The target is the esterase from Burkholderiales, and the binder is a small designed protein of 87 residues.

Target sequence: MVTAVQPASPPPYVFVPRTARPQLLFVLLHGESAQPDQLFALSDAIKQAFPSAVVVIPYAFESAERAGMSGYFWIDPLTSGQMRTAAQEAEHRARRMNQAVSRLAAMVRRLQQQYGITGQQTALAGFSQGASMALEAAHAEPDLAGRILAFSGLYARRPAAVPPATVLHFFHGANDQQVSVDEVESTLARLGELQADATLDVASGIGHELHDALIRQAIVRLQTCVPLRSWEEALSALESDLRNEAQSRNGTNHQLH

Starting binder sequence: MKFKNIDDFFDPKIFLKKLGEFDEEEVEEVFEILDAVEEGERIVYEDEEGEEFEARIAFSNEKLDIIRKMARLRLDRLRKERKEKKK

Computed backbone of the complex, before any changes:
Amino acid sequence: MVTAVQPASPPPYVFVPRTARPQLLFVLLHGESAQPDQLFALSDAIKQAFPSAVVVIPYAFESAERAGMSGYFWIDPLTSGQMRTAAQEAEHRARRMNQAVSRLAAMVRRLQQQYGITGQQTALAGFSQGASMALEAAHAEPDLAGRILAFSGLYARRPAAVPPATVLHFFHGANDQQVSVDEVESTLARLGELQADATLDVASGIGHELHDALIRQAIVRLQTCVPLRSWEEALSALESDLRNEAQSRNGTNHQLH
Amino acid sequence: MKFKNIDDFFDPKIFLKKLGEFDEEEVEEVFEILDAVEEGERIVYEDEEGEEFEARIAFSNEKLDIIRKMARLRLDRLRKERKEKKK
Repeated sequence: MVTAVQPASPPPYVFVPRTARPQLLFVLLHGESAQPDQLFALSDAIKQAFPSAVVVIPYAFESAERAGMSGYFWIDPLTSGQMRTAAQEAEHRARRMNQAVSRLAAMVRRLQQQYGITGQQTALAGFSQGASMALEAAHAEPDLAGRILAFSGLYARRPAAVPPATVLHFFHGANDQQVSVDEVESTLARLGELQADATLDVASGIGHELHDALIRQAIVRLQTCVPLRSWEEALSALESDLRNEAQSRNGTNHQLH
Repeated sequence: MKFKNIDDFFDPKIFLKKLGEFDEEEVEEVFEILDAVEEGERIVYEDEEGEEFEARIAFSNEKLDIIRKMARLRLDRLRKERKEKKK
């Protein structure tokens, strides 16, 4: 049996909270030529930090067995062998990326419906090709996720806009020989021009790997990096307290919210 | 630019608590850090395990403005307290 898109990938790993109502959804996307077990350490860290989280680790869409390769890929690694100009090849790659991203977004939306979880309660995390998939999905559907954790990966295409309600976290090894730090730093500079909320953490002495140091830092960013609304609320409360101090010197009282 | 705990700038409750402990010189350092973030400068730090990181932070202008305003309010309060202590 030969099909262009096959359902032959094994079912995803799914971890559901035992005692808490599900309130968060994490979808973890493995790298090229890999499988869900690449993300088990990240999954364990998330479950420890967020007891109300549903964690889903799907297999990527394309098995590489026919090409004599191991693992799974989000986009079919085989070329047709057809001769193409550089422009035709770029267009073909973009079309295949768009198709894979659409499939991923549909999967995330189905999970959100299943657990009653919104985009703001959803994080997409990925390593390498999986990071590119997470970034591109959030770009294609701006309310799909509230957080992106991009490990050792880049946008497939230089971003022209960012989802306004999404916080982007990049994690990278300084010695990464597959995705250079310079490219990730250039991406951060571009995201700054676009008024995104984004962070990049680069760890010394680490290559192209989902290292424990990067995982620990990702948990820190998830726990400490709050959205703009939380900052607006904190400022409003501070300003209210200062007015109350001035009114107390004039003999008036004020209620806090 | 060195920043001992970069996390202070991500959560307003933590930031306000630490800011309330700062003297005038320390608050002025906050403005220097915010300028570095706005310029896209690298921030070097160590995590709790001793791992060395370089960070880059992109904050929206709206978020930067809020943080600057909080720091300004603290600085103004410290300056008023200094003047009152002299008399």

Everything said here about structure and binding was computed by a model; none of it was measured at the bench.

## Round 1: Phe10→Tyr

The first replacement was Phe10→Tyr, in the binder's first helix. Phe10 lay against the target's Thr199, Arg221, Thr224 and Cys225, while its backbone hydrogen-bonded with Val226 and to Trp231.

The binder with Phe10→Tyr was predicted to bind the target less avidly than the baseline, so the starting design stayed in place.

In the model, Tyr10 kept only a slight contact with the target's Val226; the other contacts and both backbone hydrogen bonds were gone. Elsewhere, the binder's Arg56 gained a contact with Leu188. Tyrosine is phenylalanine plus a polar hydroxyl, and that group was perhaps poorly accommodated where the plain ring had been.

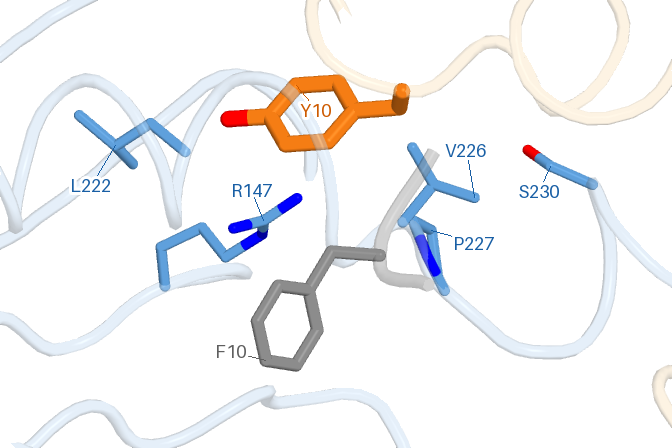
Phe10→Tyr, with the old side chain in gray, the new one in orange and the target's Arg147, Leu222, Val226, Pro227 and Ser230 in blue; the old binder is laid onto the new pose. In every panel, a dashed line is a polar contact in that particular model; only those that persist from model to model count as bonds in the text.

## Round 2: Leu16→Lys + Phe53→Ile

Two replacements came together. Leu16, in the binder's second helix, made only light contact with the target's Ala234 and Leu238. Phe53, in the second strand, covered Asp201, Val202, Ala203, Ala213 and Gln217.

Leu16→Lys + Phe53→Ile was predicted to render the binder less potent at binding the target than the baseline, which again stayed as it was.

Lys16 formed a salt bridge with the target's Asp241 and touched Ala237 and Leu238. Ile53 kept Asp201, Ala203 and Gln217 but lost Val202 and Ala213. Farther off, Phe10 lost its contact with Thr199 and its backbone pairing with Val226, and Pro12 lost Ala234. Ile57 gained Thr199 and Ile66 gained Leu228. The smaller side chain at 53 covered less of the target, which may have contributed, but the pair cannot be separated.

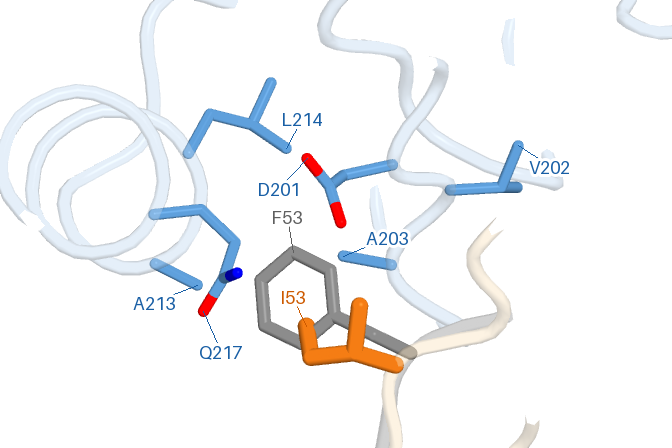
Phe53→Ile, with the target's Asp201, Val202, Ala203, Ala213, Leu214 and Gln217.

## Round 3: Arg56→Ile + Ser60→Pro

Arg56, in the second strand, formed a salt bridge with the target's Glu185 and lay against it, while its backbone paired with Leu200. Ser60, in the loop after that strand, used its backbone to hydrogen-bond to Asp197.

Predicted binding affinity following Arg56→Ile + Ser60→Pro turned out higher. Both replacements were carried forward as the new baseline.

Ile56 gave up the salt bridge but now touched the target's Leu188 and Leu200 as well as Glu185, and its backbone pairing with Leu200 survived. Pro60 lay against Asp197, without the earlier backbone hydrogen bond. A likely reason is that a greasy side chain suits the two leucines near position 56 better than a charged one, though the share owed to Pro60 is unknown.

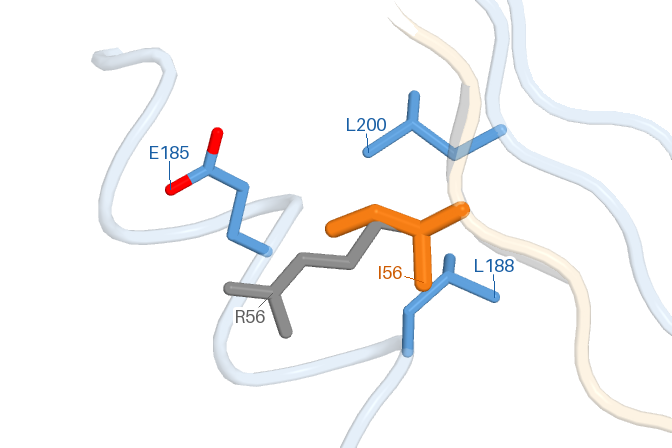
Arg56→Ile, with the target's Glu185, Leu188 and Leu200.

## Round 4: Leu73→Ile

Leu73 sat in the binder's long fourth helix, against the target's Leu238 and Leu242.

For the binder carrying Leu73→Ile, association with the target was predicted to be on par with the baseline, which did not change.

Ile73 kept Leu242 and lost Leu238. Leucine and isoleucine are equally greasy and equal in size, which probably explains why the exchange mattered so little.

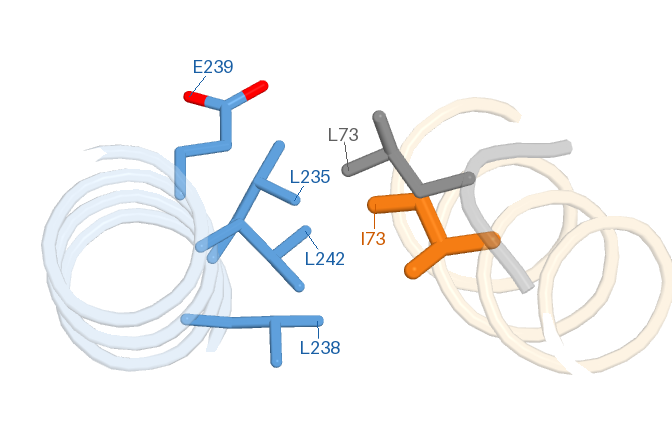
Leu73→Ile, with the target's Leu235, Leu238, Glu239 and Leu242.

## Round 5: Glu54→Lys + Ile56→Arg

This round returned arginine to position 56 and also changed its neighbor. Glu54 sat close to the target's Glu185, a pairing of like charges, and its backbone paired with Val202. Ile56 touched Glu185, Leu188 and Leu200.

The binder with Glu54→Lys + Ile56→Arg was predicted to bind the target far less avidly than the baseline, which was kept.

The whole pose shifted. The backbone of residue 54 now paired with the target's Ser204 instead of Val202, and that of residue 56 with Val202 instead of Leu200. Arg56 regained a salt bridge with Glu185 and touched Val202, but Leu188 and Leu200 were lost. Phe10 lost Thr199, Cys225 and its backbone hydrogen bond to Trp231. Arg42 came near the target's Arg221, another like-charge pair, while Pro12 gained Ser230 and Leu16 gained Leu238. The salt bridge apparently could not make up for the displaced strand and lost greasy contacts; which replacement caused the shift is unclear.

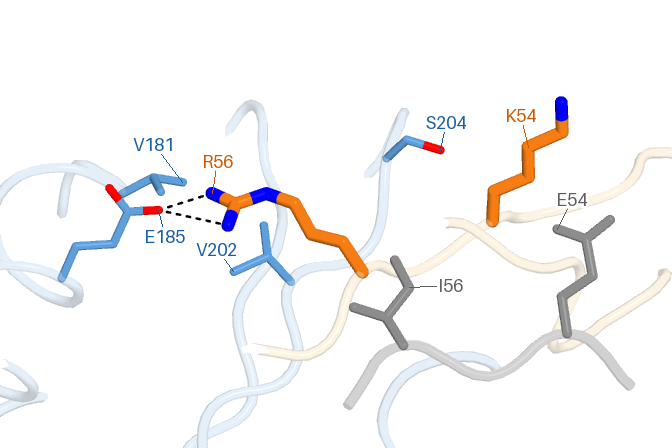
Ile56→Arg and Glu54→Lys, with the target's Val181, Glu185, Val202 and Ser204; the old binder is laid onto the new pose.

## Round 6: Phe53→Asn + Pro60→Leu

Phe53 still covered the target's Asp201, Val202, Ala203, Ala213 and Gln217, and Pro60 lay against Asp197.

Phe53→Asn + Pro60→Leu was predicted to render the binder far less potent at binding the target than the baseline. Neither replacement was kept.

Asn53 touched only Ala203. Leu60, by contrast, reached Gln195, Ala196, Asp197 and Leu228. Three hydrogen bonds disappeared elsewhere: Phe10's backbone to Trp231, Tyr45 to Arg221, and the backbone pairing of Glu52 with Ser204. Swapping a large aromatic ring for a small polar side chain is the likelier culprit, since position 60 gained contacts, but the two were not tested apart.

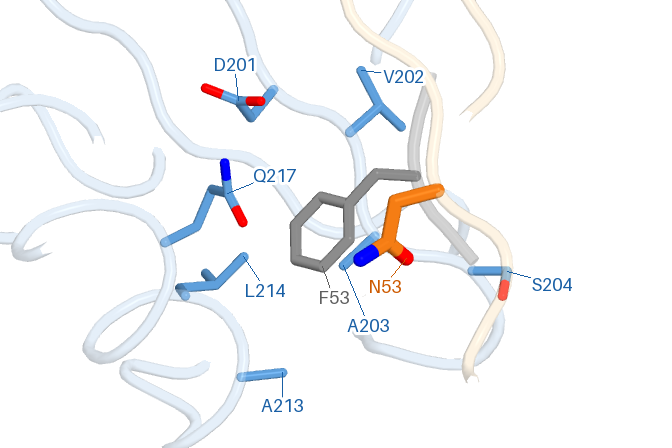
Phe53→Asn, with the target's Asp201, Val202, Ala203, Ser204, Ala213, Leu214 and Gln217.

## Round 7: Asp47→Glu + Glu52→Met

Asp47, in the first strand, formed a salt bridge with the target's Arg216. Glu52, in the second, met the target through its backbone, paired with Ser204.

Predicted binding affinity following Asp47→Glu + Glu52→Met turned out essentially unchanged, and the baseline stood.

Glu47 kept the salt bridge and Met52 kept the backbone pairing. Phe53 gained Leu214, and Glu54 no longer sat close to Glu185. The result fits the chemistry: the negative charge at 47 was preserved, and the contact at 52 did not depend on the side chain.

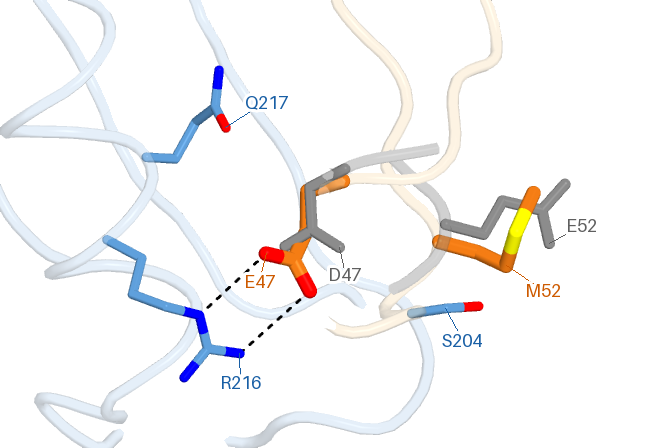
Glu52→Met and Asp47→Glu, with the target's Ser204, Arg216 and Gln217.

## Round 8: Phe53→Leu

Position 53 was now changed alone, from the phenylalanine that covered the target's Asp201, Val202, Ala203, Ala213 and Gln217.

For the binder carrying Phe53→Leu, association with the target was predicted to be on par with the baseline, which remained.

Leu53 kept only Val202 and Ala203, and Glu54 again moved away from Glu185. Leucine is smaller but still greasy, which may be enough beside a valine and an alanine.

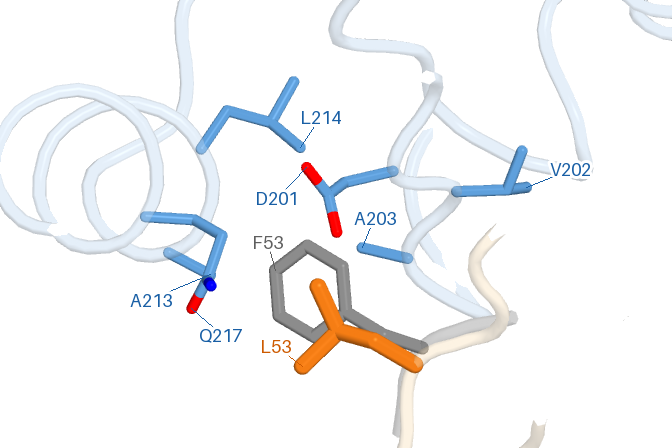
Phe53→Leu, with the target's Asp201, Val202, Ala203, Ala213, Leu214 and Gln217.

## Round 9: Phe10→Met + Lys63→Met

Phe10 had the same contacts as at the start. Lys63, in the fourth helix, formed a salt bridge with the target's Asp197, hydrogen-bonded to the backbone of Val226, and lay against Leu228 and Trp231.

The binder with Phe10→Met + Lys63→Met was predicted to bind the target about as avidly as the baseline, which was retained.

Met10 touched only Cys225, without the backbone hydrogen bonds. Met63 kept Leu228 and Trp231 but lost both polar interactions. Pro12 exchanged Ala234 for Ser230, Leu16 gained Leu238, and Pro60 gained Ala196. These small gains hardly seem to balance the losses, so the contacts do not fully explain the result.

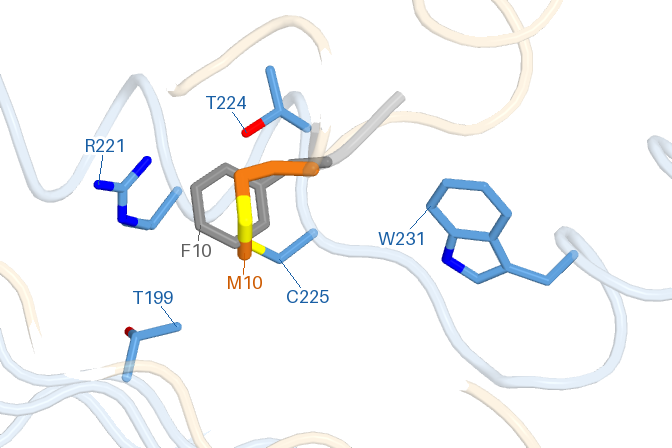
Phe10→Met, with the target's Thr199, Arg221, Thr224, Cys225 and Trp231.

## Round 10: Ile66→Arg

Ile66, in the fourth helix, touched the target's Trp231, Glu232 and Leu235.

Ile66→Arg was predicted to render the binder about equally potent at binding the target, relative to the baseline, which was not replaced.

Arg66 lost Trp231, kept Glu232 and Leu235, and formed a salt bridge with Glu232. Phe10's backbone hydrogen bond to Trp231 and Tyr45's hydrogen bond to Arg221 were lost. The attraction between opposite charges may have offset these losses.

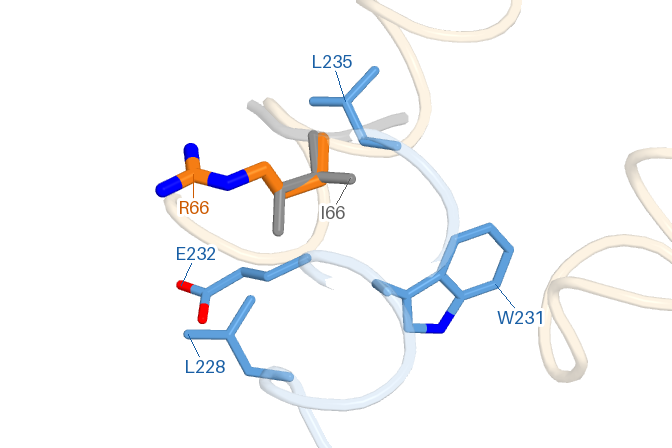
Ile66→Arg, with the target's Leu228, Trp231, Glu232 and Leu235.

## Round 11: Phe53→Arg + Lys63→Trp

Phe53 covered its usual patch around the target's Val202 and Ala203, and Lys63 held Asp197, Val226, Leu228 and Trp231 as described in round 9.

Predicted binding affinity following Phe53→Arg + Lys63→Trp turned out far lower, and the baseline stood.

Arg53 lost every earlier contact and sat near the target's Arg216. Trp63 lay against Asp197, Val226, Pro227, Leu228 and Trp231. Phe10 lost its backbone hydrogen bond to Trp231, Glu49 lost Arg216, and Pro12 exchanged Ala234 for Ser230; Leu16 gained Leu238 and Pro60 gained Ala196. Repulsion between the two arginines probably hurt, although the tryptophan's effect cannot be separated.

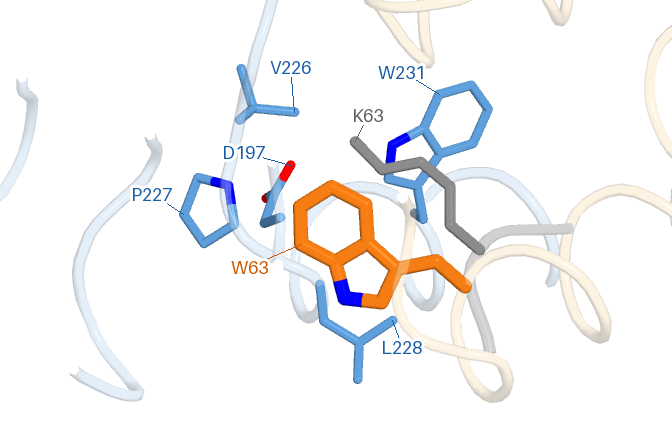
Lys63→Trp, with the target's Asp197, Val226, Pro227, Leu228 and Trp231.

## Round 12: Leu16→Met + Asn61→Gln

Leu16 made light contact with the target's Ala234 and Leu238. Asn61, at the start of the fourth helix, lay against Gln195 and hydrogen-bonded to it through both backbone and side chain.

For the binder carrying Leu16→Met + Asn61→Gln, association with the target was predicted to be on par with the baseline, which was unchanged.

Met16 settled more firmly on Ala234 and Leu238, while Gln61 kept only the backbone hydrogen bond. Pro12 gained Ser230, Met70 lost Ala234, and Phe10 lost its backbone hydrogen bond to Trp231. Modest gains and losses may simply have cancelled.

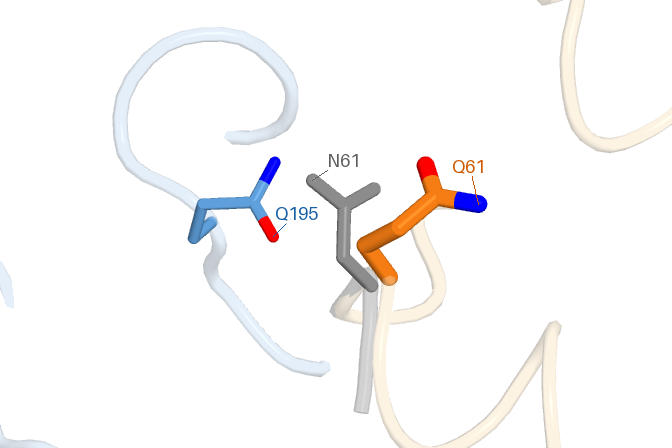
Asn61→Gln, with the target's Gln195.

## Round 13: Ala58→Glu

Ala58, near the end of the second strand, lay against the target's Ala198 and paired with it through the backbone.

The binder with Ala58→Glu was predicted to bind the target about as avidly as the baseline, which was kept.

Glu58 kept the pairing and added contacts with Leu188 and Gly192, while Tyr45 lost its hydrogen bond to Arg221. The new neighbors are nonpolar and offer a negative charge no partner, which may be why the extra contact brought no benefit.

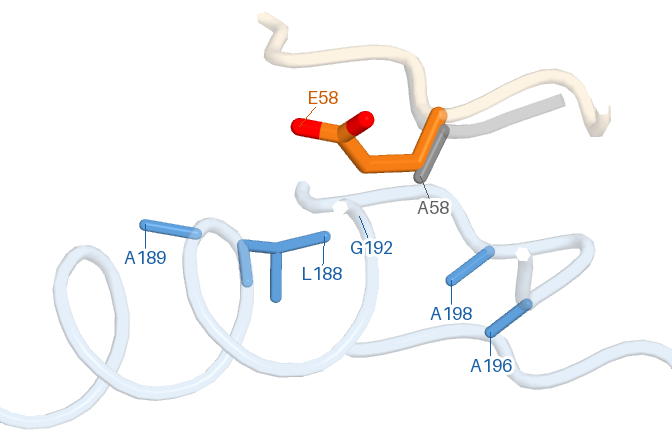
Ala58→Glu, with the target's Leu188, Ala189, Gly192, Ala196 and Ala198.

## Round 14: Ile33→Phe

Ile33, in the binder's third helix, had no steady contact with the target.

Ile33→Phe was predicted to render the binder more potent at binding the target than the baseline, and it was carried forward.

Phe33 did not touch the target either, and Phe10's backbone hydrogen bond to Trp231 was lost. The contacts therefore do not explain the gain. The larger aromatic side chain may act within the binder itself, but that is a guess.

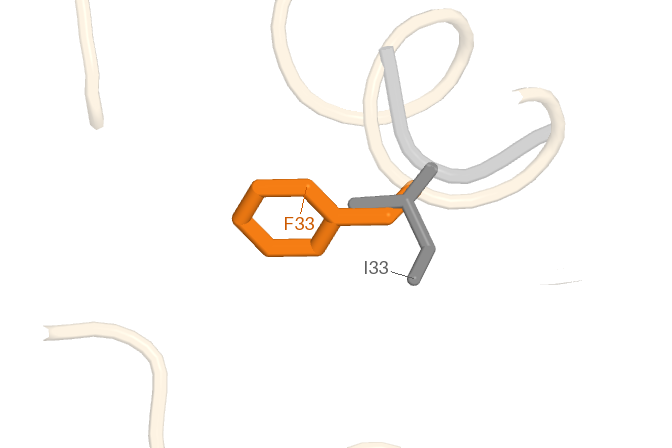
Ile33→Phe, with no target residue close enough to be drawn.

## The final design

The overall best was the binder from round 14, carrying Arg56→Ile, Ser60→Pro and Ile33→Phe. It was predicted to bind far better than the starting design.

Final binder sequence: MKFKNIDDFFDPKIFLKKLGEFDEEEVEEVFEFLDAVEEGERIVYEDEEGEEFEAIIAFPNEKLDIIRKMARLRLDRLRKERKEKKK

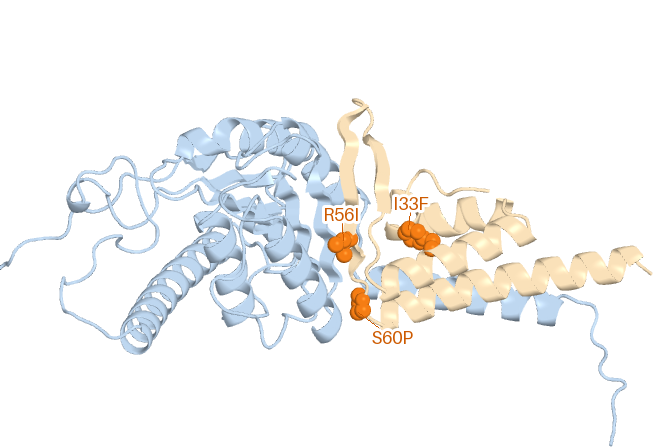
The whole final complex, with the target in pale blue, the binder in pale orange and the side chains that differ from the start as orange spheres.

## What this target wants from a binder

The predictions favored a greasy side chain at position 56, beside the target's Leu188 and Leu200, over an arginine paired with Glu185, though 56 was always changed with a partner. Position 53 favored a hydrophobic residue: leucine alone matched phenylalanine, whereas asparagine and arginine appeared only in pairs that fared far worse, and isoleucine in a pair that fared worse. At position 10, phenylalanine was favored over tyrosine; methionine was tolerated alongside Met63.

The second strand's backbone pairing with the target's 198–204 stretch deserves protection, since the round that shifted it was among the poorest. Position 47 wants a negative charge facing Arg216. On the fourth helix, 73 accepted either leucine or isoleucine, and 66 accepted isoleucine or an arginine facing Glu232. Asp7 with Arg221, Arg42 with Glu185, and Lys69 with Glu239 also pair opposite charges, but were never varied.

What to avoid, on these predictions, is a polar or positively charged residue at 53, and trading greasy contact at 56 for a single salt bridge. Added contacts alone were no guarantee of improvement, and Phe33 is a reminder that a helpful replacement can lie away from the interface.